The starting design is a 63-residue minibinder that lays a strand and a helix against a DUF866-domain-containing protein from diatoms (Bacillariophyta), possibly just one domain of that protein. All structures and binding outcomes here are computed, not measured.

Target: MGVIFILFMKAETENVGEIELRSDINLRISVKNSLSEETRENIVFNRSETVEQYEGDREAPYHFSLRWEGSKKPSILRALNDKEIATALKKKKKYKGGLPRKFTGDDGDCLSWVPLCAFECRGLEPYAFHPMTDEFVITSENGFRFDEDIELEDNEWADYDAENDVPVSIQDVEFKFEAV

Starting binder: MIHVEKDSGNTYRVFADDGKYLGLIYVDSDDPEEREEQIKKGVARYQVIYEKEKARKARKAAR

Predicted starting complex, target first:
Amino acid sequence: MGVIFILFMKAETENVGEIELRSDINLRISVKNSLSEETRENIVFNRSETVEQYEGDREAPYHFSLRWEGSKKPSILRALNDKEIATALKKKKKYKGGLPRKFTGDDGDCLSWVPLCAFECRGLEPYAFHPMTDEFVITSENGFRFDEDIELEDNEWADYDAENDVPVSIQDVEFKFEAV
Amino acid sequence: MIHVEKDSGNTYRVFADDGKYLGLIYVDSDDPEEREEQIKKGVARYQVIYEKEKARKARKAAR
Repeated sequence: MGVIFILFMKAETENVGEIELRSDINLRISVKNSLSEETRENIVFNRSETVEQYEGDREAPYHFSLRWEGSKKPSILRALNDKEIATALKKKKKYKGGLPRKFTGDDGDCLSWVPLCAFECRGLEPYAFHPMTDEFVITSENGFRFDEDIELEDNEWADYDAENDVPVSIQDVEFKFEAV
Repeated sequence: MIHVEKDSGNTYRVFADDGKYLGLIYVDSDDPEEREEQIKKGVARYQVIYEKEKARKARKAAR
């Protein structure tokens, strides 16, 4: 079966209530071959767009596939839905990071690594996430919502909650993938 | 103009008109028309991403 990888986020925040990774947006990652030094960078996929693995295949569809040089079979990446994640992580008794969830202001205060989503991977390993535009929705500590033109490409973002007259910011953003 | 080059198996590398590598497309059909459509869709996706990044850098440089 595949290996479960979790995407984590860490950041410093000011006046942030929540940060949510959207489920219906393009994500950009880089992957490496599980068995060699071969890599492919800047793979874009959308968790709402799936492809069947085989003719007559009863396994879940995948979101990205590639065939490494010299390999006879494709390697695949499949984003897990909430039910699949819960089932898979229950089997991972050594994993203590919890289920994927929204990032909160408390996480920013504590500089905690927050699990955002999970993938099942066969023959490839995601190793980098490359933020673009609008992957995230940010809600201020007072409930003001920012959901347009959210750009984390430079690992920071700031705006102003005009209803409550306070700045809102995210700084020193880091992402990582970890196998579980 | 954005162009693609065959990579390996069923993937293509996407390049911008200035030669910048943008990313990878996967195509999973044996039907020539469906393959062409998948490539066009992937190119369009990378074009949008590239134009947004260019516009952002231009705004940032103008500050």

The binder's third strand runs beside the target strand from Arg40 to Val44 and reaches target Tyr62 and Phe64. Its helix covers target Val44 and Met132, then extends basic side chains toward target Glu151 and Asp154. Each design modifies the baseline, meaning the best binder so far. Below, residues belong to the binder unless marked as the target's.

## Design 1

Leucine goes in place of Asp7, arginine in place of Gly9 and phenylalanine in place of Lys57. Asp7 forms a salt bridge with target Arg40, Gly9 grazes target Arg67, and Lys57 has no lasting contact.

Following these substitutions, the binder is predicted to bind far more weakly, and it cannot be placed reliably. Losing the salt bridge and bringing a positive charge near target Arg67 could both contribute.

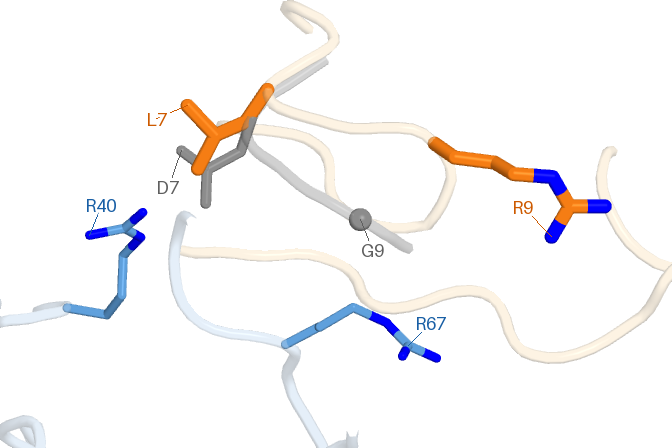
Leucine at 7 and arginine at 9, overlaid on the earlier pose by target Arg40 and Arg67, with old side chains gray, new ones orange and target residues blue. Only one of the repeated predictions is pictured each time, with dashes for its possible hydrogen bonds; some don't hold up in repeat predictions, and the text doesn't count them.

## Design 2

This has methionine in place of Leu22, tyrosine in place of Gly23 and lysine in place of Ile49. The first two old residues brush target Asn42, while Ile49 rests against target Val44 and Met132.

Due to these substitutions, the modelled interaction is severely undermined, with no dependable pose. Lysine puts a charge on a hydrophobic patch, and tyrosine may crowd the strand edge. The starting design remains the baseline.

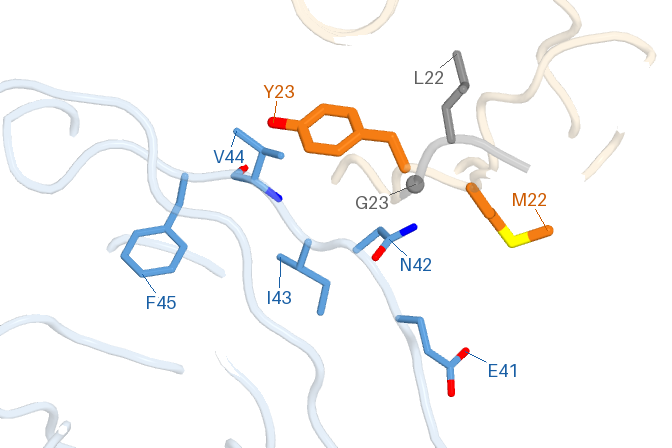
Methionine at 22 and tyrosine at 23, overlaid on the earlier pose along target Glu41 to Phe45.

## Design 3

Lysine goes in place of Tyr21, aspartate in place of Tyr46 and serine in place of Arg59. Tyr21 lies against target Glu41 and hydrogen-bonds to its backbone. Tyr46 covers target Val44 and bonds to the backbone there and at target Asn42. Arg59 pairs with target Glu151.

The combination is a predicted loss for binding. Lys21 makes a backbone hydrogen bond to target Asn42, but Asp46 hardly reaches target Val44, Ser59 has no partner, and Leu24 loses its backbone pairing. Removing both aromatic rings probably leaves the target strand poorly covered.

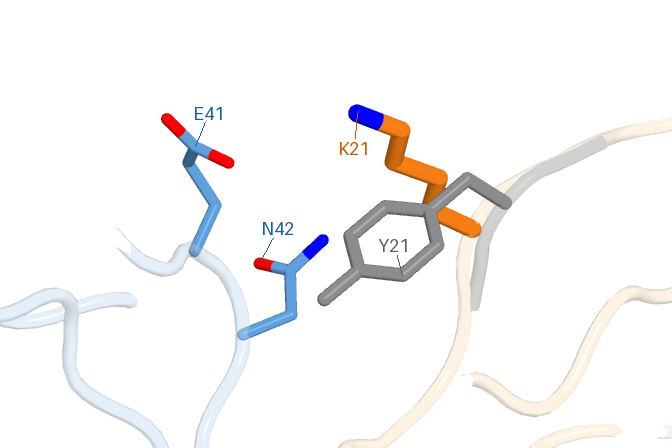
Lysine at 21 beside target Glu41 and Asn42.

## Design 4

The only substitution is proline in place of Asp28, a loop residue that hydrogen-bonds to target Tyr62.

If it is applied, binding is expected to go up. Pro28 settles against target Val51, although Leu24's backbone bond to target Asn42 and Arg56's salt bridge with target Glu151 drop out. A compact nonpolar ring likely suits the valine, and may also stiffen the loop. This becomes the baseline.

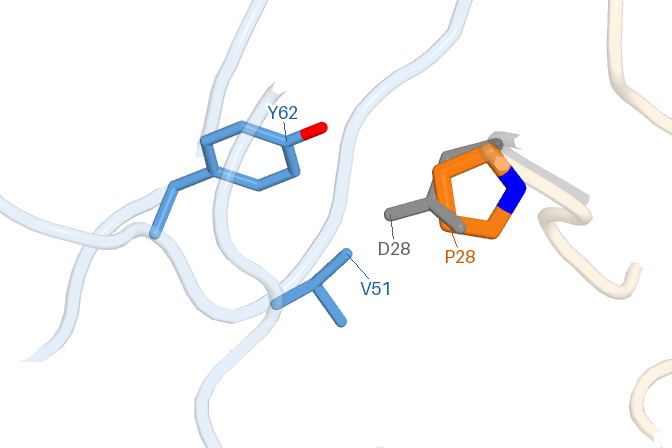
Proline at 28 with target Val51 and Tyr62.

## Design 5

Asparagine goes in place of Asp7 and glutamine in place of Glu53. These acids form salt bridges with target Arg40 and Arg28 respectively, and Glu53 also sits near the like-charged target Glu153.

Here the pair sharply lowers predicted binding, leaving no trustworthy placement. The amides keep nearly the same shapes, which suggests that charge matters at one or both positions.

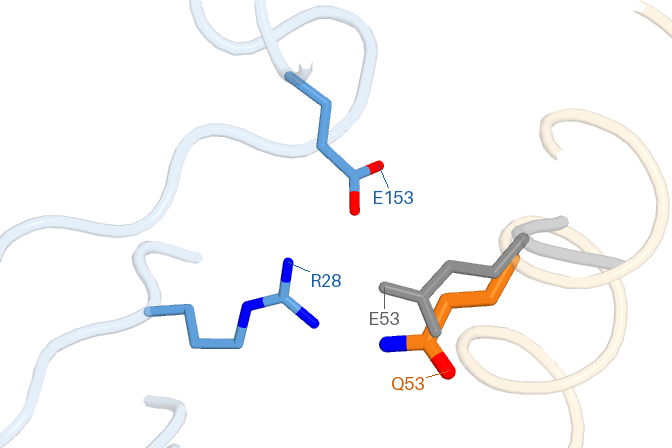
Glutamine at 53, overlaid on the earlier pose near target Arg28 and Glu153.

## Design 6

This tries proline in place of Leu22, which skims target Asn42, and alanine in place of Arg45, which leans on target Val44 and pairs with target Glu49.

The substitutions render the binder much less sticky in the prediction, and its position becomes uncertain. Proline may distort the strand, while alanine is too short to replace either of the arginine's roles.

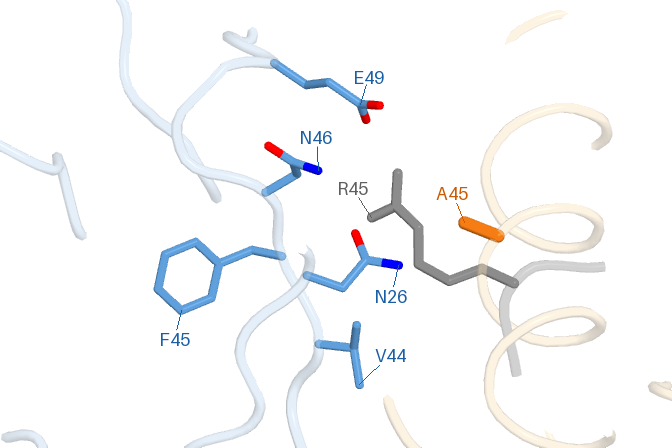
Alanine at 45 near target Asn26, Val44, Phe45, Asn46 and Glu49.

## Design 7

Proline goes in place of Lys6, which has no regular target contact, and asparagine in place of Ser8, which hydrogen-bonds to the backbone of target Arg67.

Following these substitutions, the binder is predicted to bind more strongly. Asn8 reaches the backbone of both target Arg67 and Trp68, and Lys41 gains a salt bridge with target Glu49. The longer amide plausibly helps, though Pro6, still away from the target, could act by shaping the strand. Both carry forward into the new baseline.

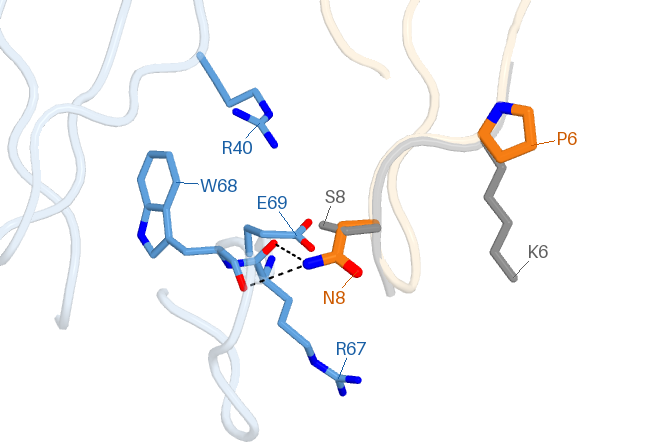
Asparagine at 8 and proline at 6 with target Arg40, Arg67, Trp68 and Glu69.

## Design 8

Serine goes in place of Asn8, proline in place of Leu24 and lysine in place of Arg59. Asn8 holds the target backbone just described, Leu24 nestles among target Arg40, Ile43 and Phe64, and Arg59 pairs with target Glu151.

Due to these substitutions, the predicted interaction is badly undermined. The pose shifts: Ser8 loses contact, Pro24 only brushes target Glu41 and Asn42, and Lys59 turns to target Glu148 and Asp149. Tyr26 moves onto target Arg40 and Ile43, apparently filling in for the leucine. Serine at 8 was tolerated earlier, so the proline is the likelier cause.

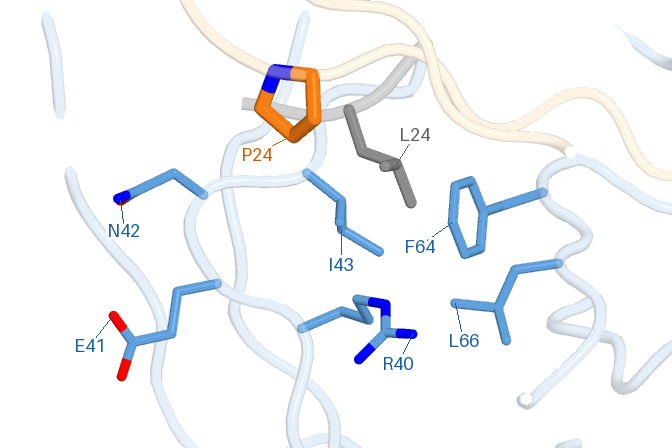
Proline at 24 with target Arg40 to Ile43, Phe64 and Leu66.

## Design 9

This has aspartate in place of Arg13, methionine in place of Pro28 and asparagine in place of Arg56. Arg13 lies near the like-charged target Arg40, Pro28 touches target Val51, and Arg56 lies along target Glu151 while pairing with target Glu153 and Asp154.

The set is a large predicted loss for binding, with no credible pose. Any relief of repulsion at 13 is not enough. Giving up the loop proline may contribute, but the effects cannot be separated.

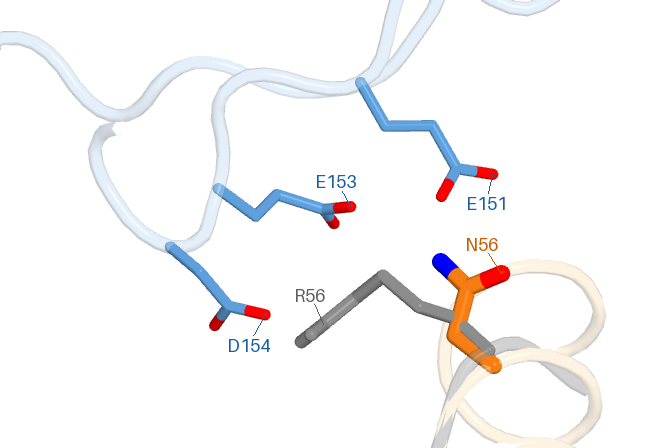
Asparagine at 56, overlaid on the earlier pose by target Glu151, Glu153 and Asp154.

## Design 10

Lysine goes in place of Glu53, which sits between an attractive target Arg28 and a repulsive target Glu153.

If this substitution is applied, binding is expected to go down steeply. Lys53 does pair with target Glu153, but the bridge to target Arg28 is gone, Arg56 loses its hold on target Glu153, and Leu24 leaves target Phe64. The lysine probably competes with Arg56 and unsettles the wider fit.

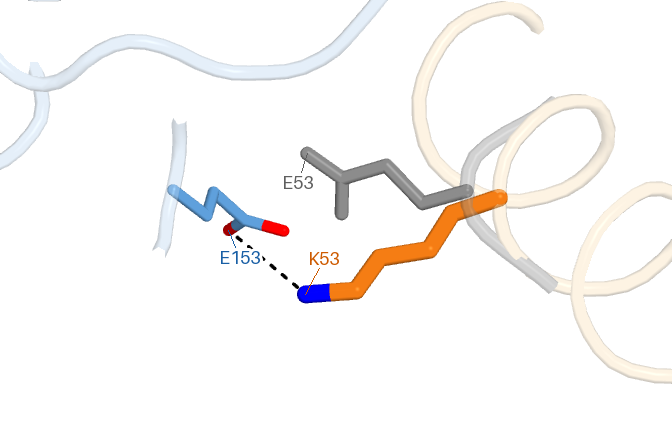
Lysine at 53 near target Glu153, with the old binder overlaid on the new pose.

## Design 11

Leucine goes in place of Arg45 and histidine in place of Glu53. Arg45 contacts target Asn26 and Val44 and pairs with target Glu49, while Glu53 pairs with target Arg28.

Here the substitutions lower predicted binding. Leu45 keeps target Val44 covered and His53 hydrogen-bonds to target Glu153, but both old salt bridges vanish, along with Lys41's. Neutral replacements seem not to make up for those charge pairs.

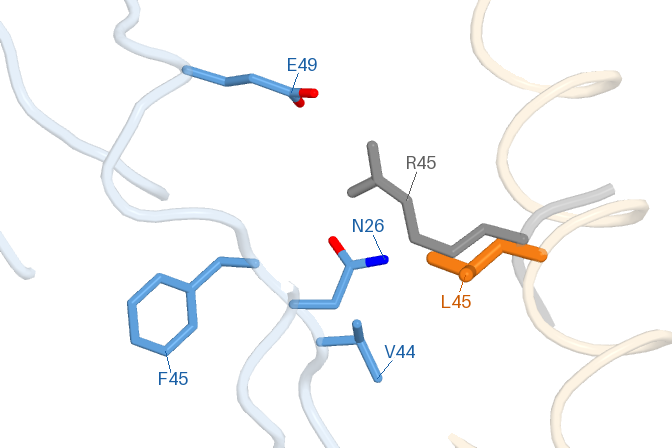
Leucine at 45 with target Asn26, Val44, Phe45 and Glu49.

## Design 12

Methionine goes in place of both Ile25 and Tyr26, and phenylalanine in place of Tyr46. Ile25 has no consistent contact. Tyr26 lies against target Val51, Tyr62, Phe64 and Ser65, hydrogen-bonding to the tyrosine. Tyr46 covers target Val44 and bonds to the target backbone.

Together they render the binder stickier in the prediction. Met26 fits against target Val51, Tyr62 and Phe64, Met25 grazes the last of these, and Phe46 still covers target Val44. Thr11 now reaches target Phe64, and Leu24 regains its backbone pairing with target Asn42. Shedding the hydroxyls and gaining flexibility may let the strands sit closer, though no substitution can be credited alone. This is the new baseline.

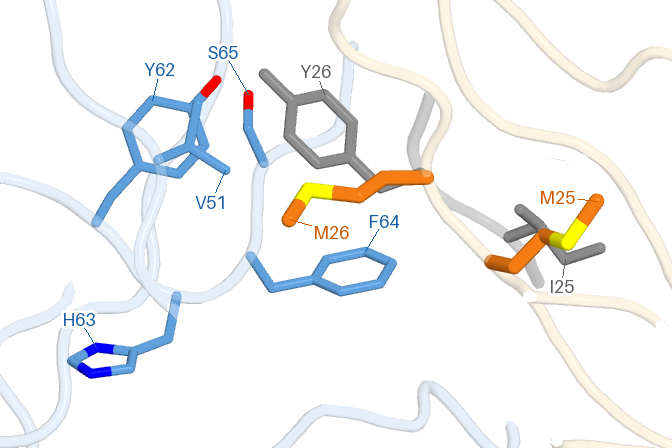
Methionines at 25 and 26 with target Val51 and Tyr62 to Ser65.

## Design 13

This has aspartate in place of Gly9, glutamate in place of Pro28 and arginine in place of Glu53. Gly9 grazes target Arg67 and Pro28 touches target Val51. In this baseline, Glu53 lies near target Glu153 without bridging to target Arg28.

Following these substitutions, the binder is predicted to bind much more weakly. Asp9 pairs with target Arg67 and Glu28 hydrogen-bonds to target Ser65, but Arg53 faces the like-charged target Arg28, and backbone bonds from Asn8 and Leu22 are lost. As with lysine, a positive charge at 53 looks unwelcome.

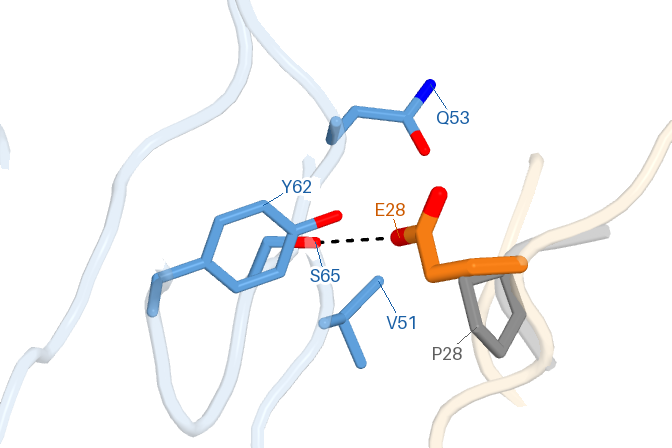
Glutamate at 28 with target Val51, Gln53, Tyr62 and Ser65.

## Design 14

Glutamate goes in place of Arg56, which lies along target Glu151 and pairs with target Glu153 and Asp154.

The predicted interaction is essentially undisturbed by this substitution. Glu56 still touches target Glu151, despite now sitting among like charges. The contacts don't explain this tolerance, but the arginine's salt bridges appear dispensable. The baseline keeps Arg56.

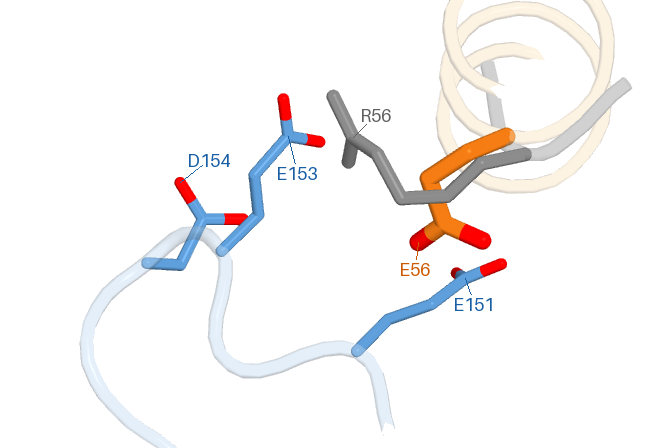
Glutamate at 56 with target Glu151, Glu153 and Asp154.

## Design 15

Phenylalanine goes in place of Leu22, serine in place of Gly23 and threonine in place of Pro28. Leu22 makes a backbone hydrogen bond to target Asn42, Gly23 skims target Glu41 and Asn42, and Pro28 touches target Val51.

The combination is a loss for modelled binding, and the binder adopts a different pose. Phe22 lands on target Arg28 and Val44, Ser23 takes up backbone pairing with target Asn42 and Val44, and Thr28 just reaches target Tyr54. The strand seems to have slipped into a less favorable register.

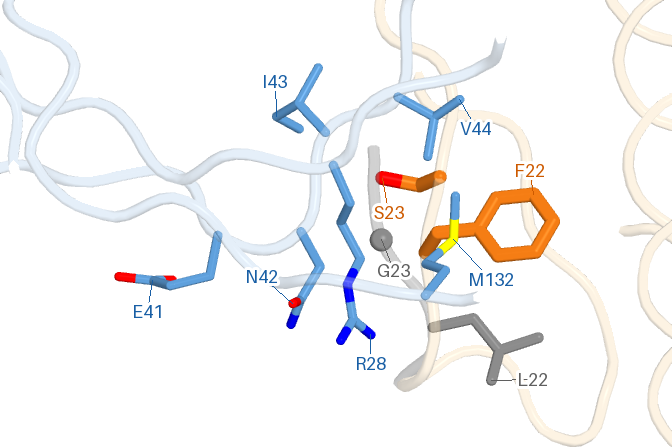
Phenylalanine at 22 and serine at 23 with target Arg28, Glu41 to Val44 and Met132.

## Design 16

This tries glutamate in place of Lys41 and lysine in place of Arg45. Both old residues pair with target Glu49, and Arg45 also contacts target Asn26 and Val44.

If these substitutions are applied, binding is expected to stay about flat. Glu41 has no partner, but Lys45 keeps the salt bridge and still touches target Asn26. A positive charge at 45 is apparently enough for this spot. The baseline is unchanged.

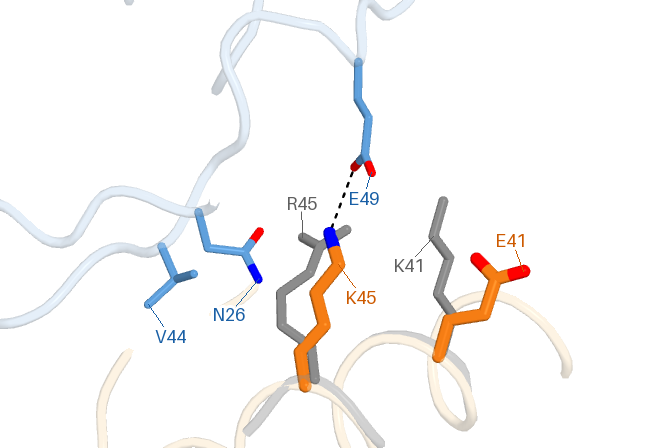
Lysine at 45 and glutamate at 41 with target Asn26, Val44 and Glu49.

## Design 17

Serine goes in place of Tyr21, tyrosine in place of Arg56 and glutamine in place of Lys60. Tyr21 holds target Glu41, Arg56 engages the target's acidic loop, and Lys60 pairs with target Asp154.

Here the substitutions lower predicted binding. Tyr56 still touches target Glu151, but Ser21 and Gln60 lose contact, and Leu22's backbone bond goes too. Since position 56 tolerated charge reversal, the losses at 21 or 60 are the likelier explanation.

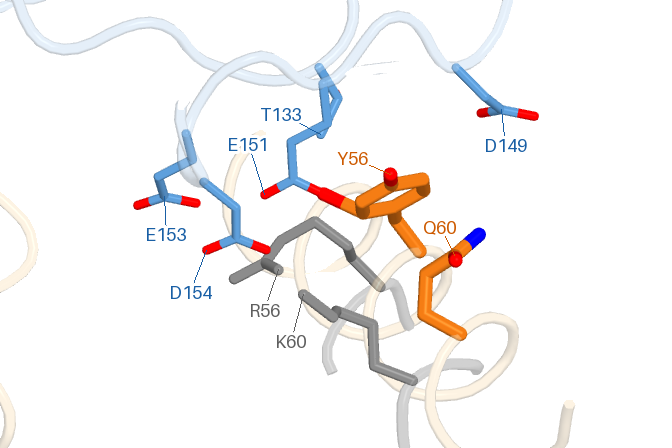
Tyrosine at 56 and glutamine at 60 with target Thr133, Asp149, Glu151, Glu153 and Asp154.

## Design 18

Serine goes in place of Asn8, proline in place of Leu24 and tyrosine in place of Met26. Asn8 bonds to the backbone of target Arg67 and Trp68. Leu24 sits against target Arg40, Ile43 and Phe64 and pairs its backbone with target Asn42 and Val44. Met26 touches target Val51, Tyr62 and Phe64.

These render the binder far less sticky in the prediction, with no reliable placement. Serine and tyrosine both appeared in earlier baselines, so suspicion again falls on proline, which lacks the backbone NH that strand pairing uses.

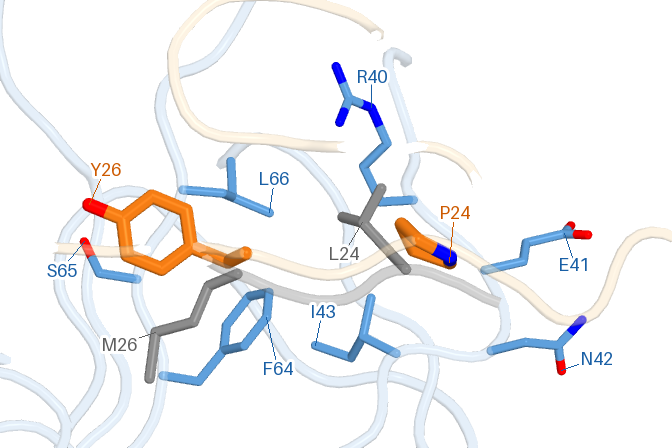
Tyrosine at 26 and proline at 24 with target Arg40 to Ile43 and Phe64 to Leu66.

## The resulting binder

Design 12 is the best overall, with a confidently modelled interface and far stronger predicted binding than the start. It carries Pro6, Asn8, Met25, Met26, Pro28 and Phe46.

Final binder: MIHVEPDNGNTYRVFADDGKYLGLMMVPSDDPEEREEQIKKGVARFQVIYEKEKARKARKAAR

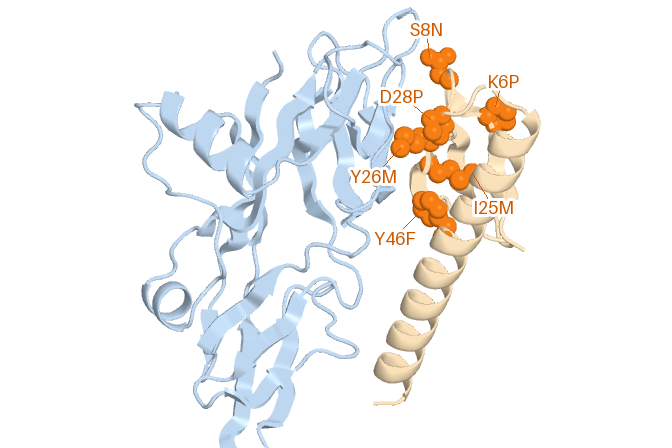
The whole final complex, with the target pale blue, the binder pale orange and side chains that differ from the start as orange spheres.

The predictions favor a binder strand that pairs with target Asn42 and Val44, with leucine at 24 against target Ile43 and Phe64. Around it they favor nonpolar side chains: methionine at 26 and proline at 28 by target Val51, and phenylalanine at 46 and isoleucine at 49 over target Val44. At the edges, they favor aspartate at 7 for target Arg40, asparagine at 8 for the target's loop backbone, tyrosine at 21 for target Glu41, and arginine or lysine at 45 for target Glu49. Glutamate at 53 fares better than every alternative tried, whereas the charges at 41 and 56 seem to matter little.

The predictions disfavor a positive charge at 53, shown most directly by lysine alone. With less certainty, because the substitutions came in groups, they also disfavor proline at 22 or 24, bulkier residues at 22 and 23, and charges at 46 or 49.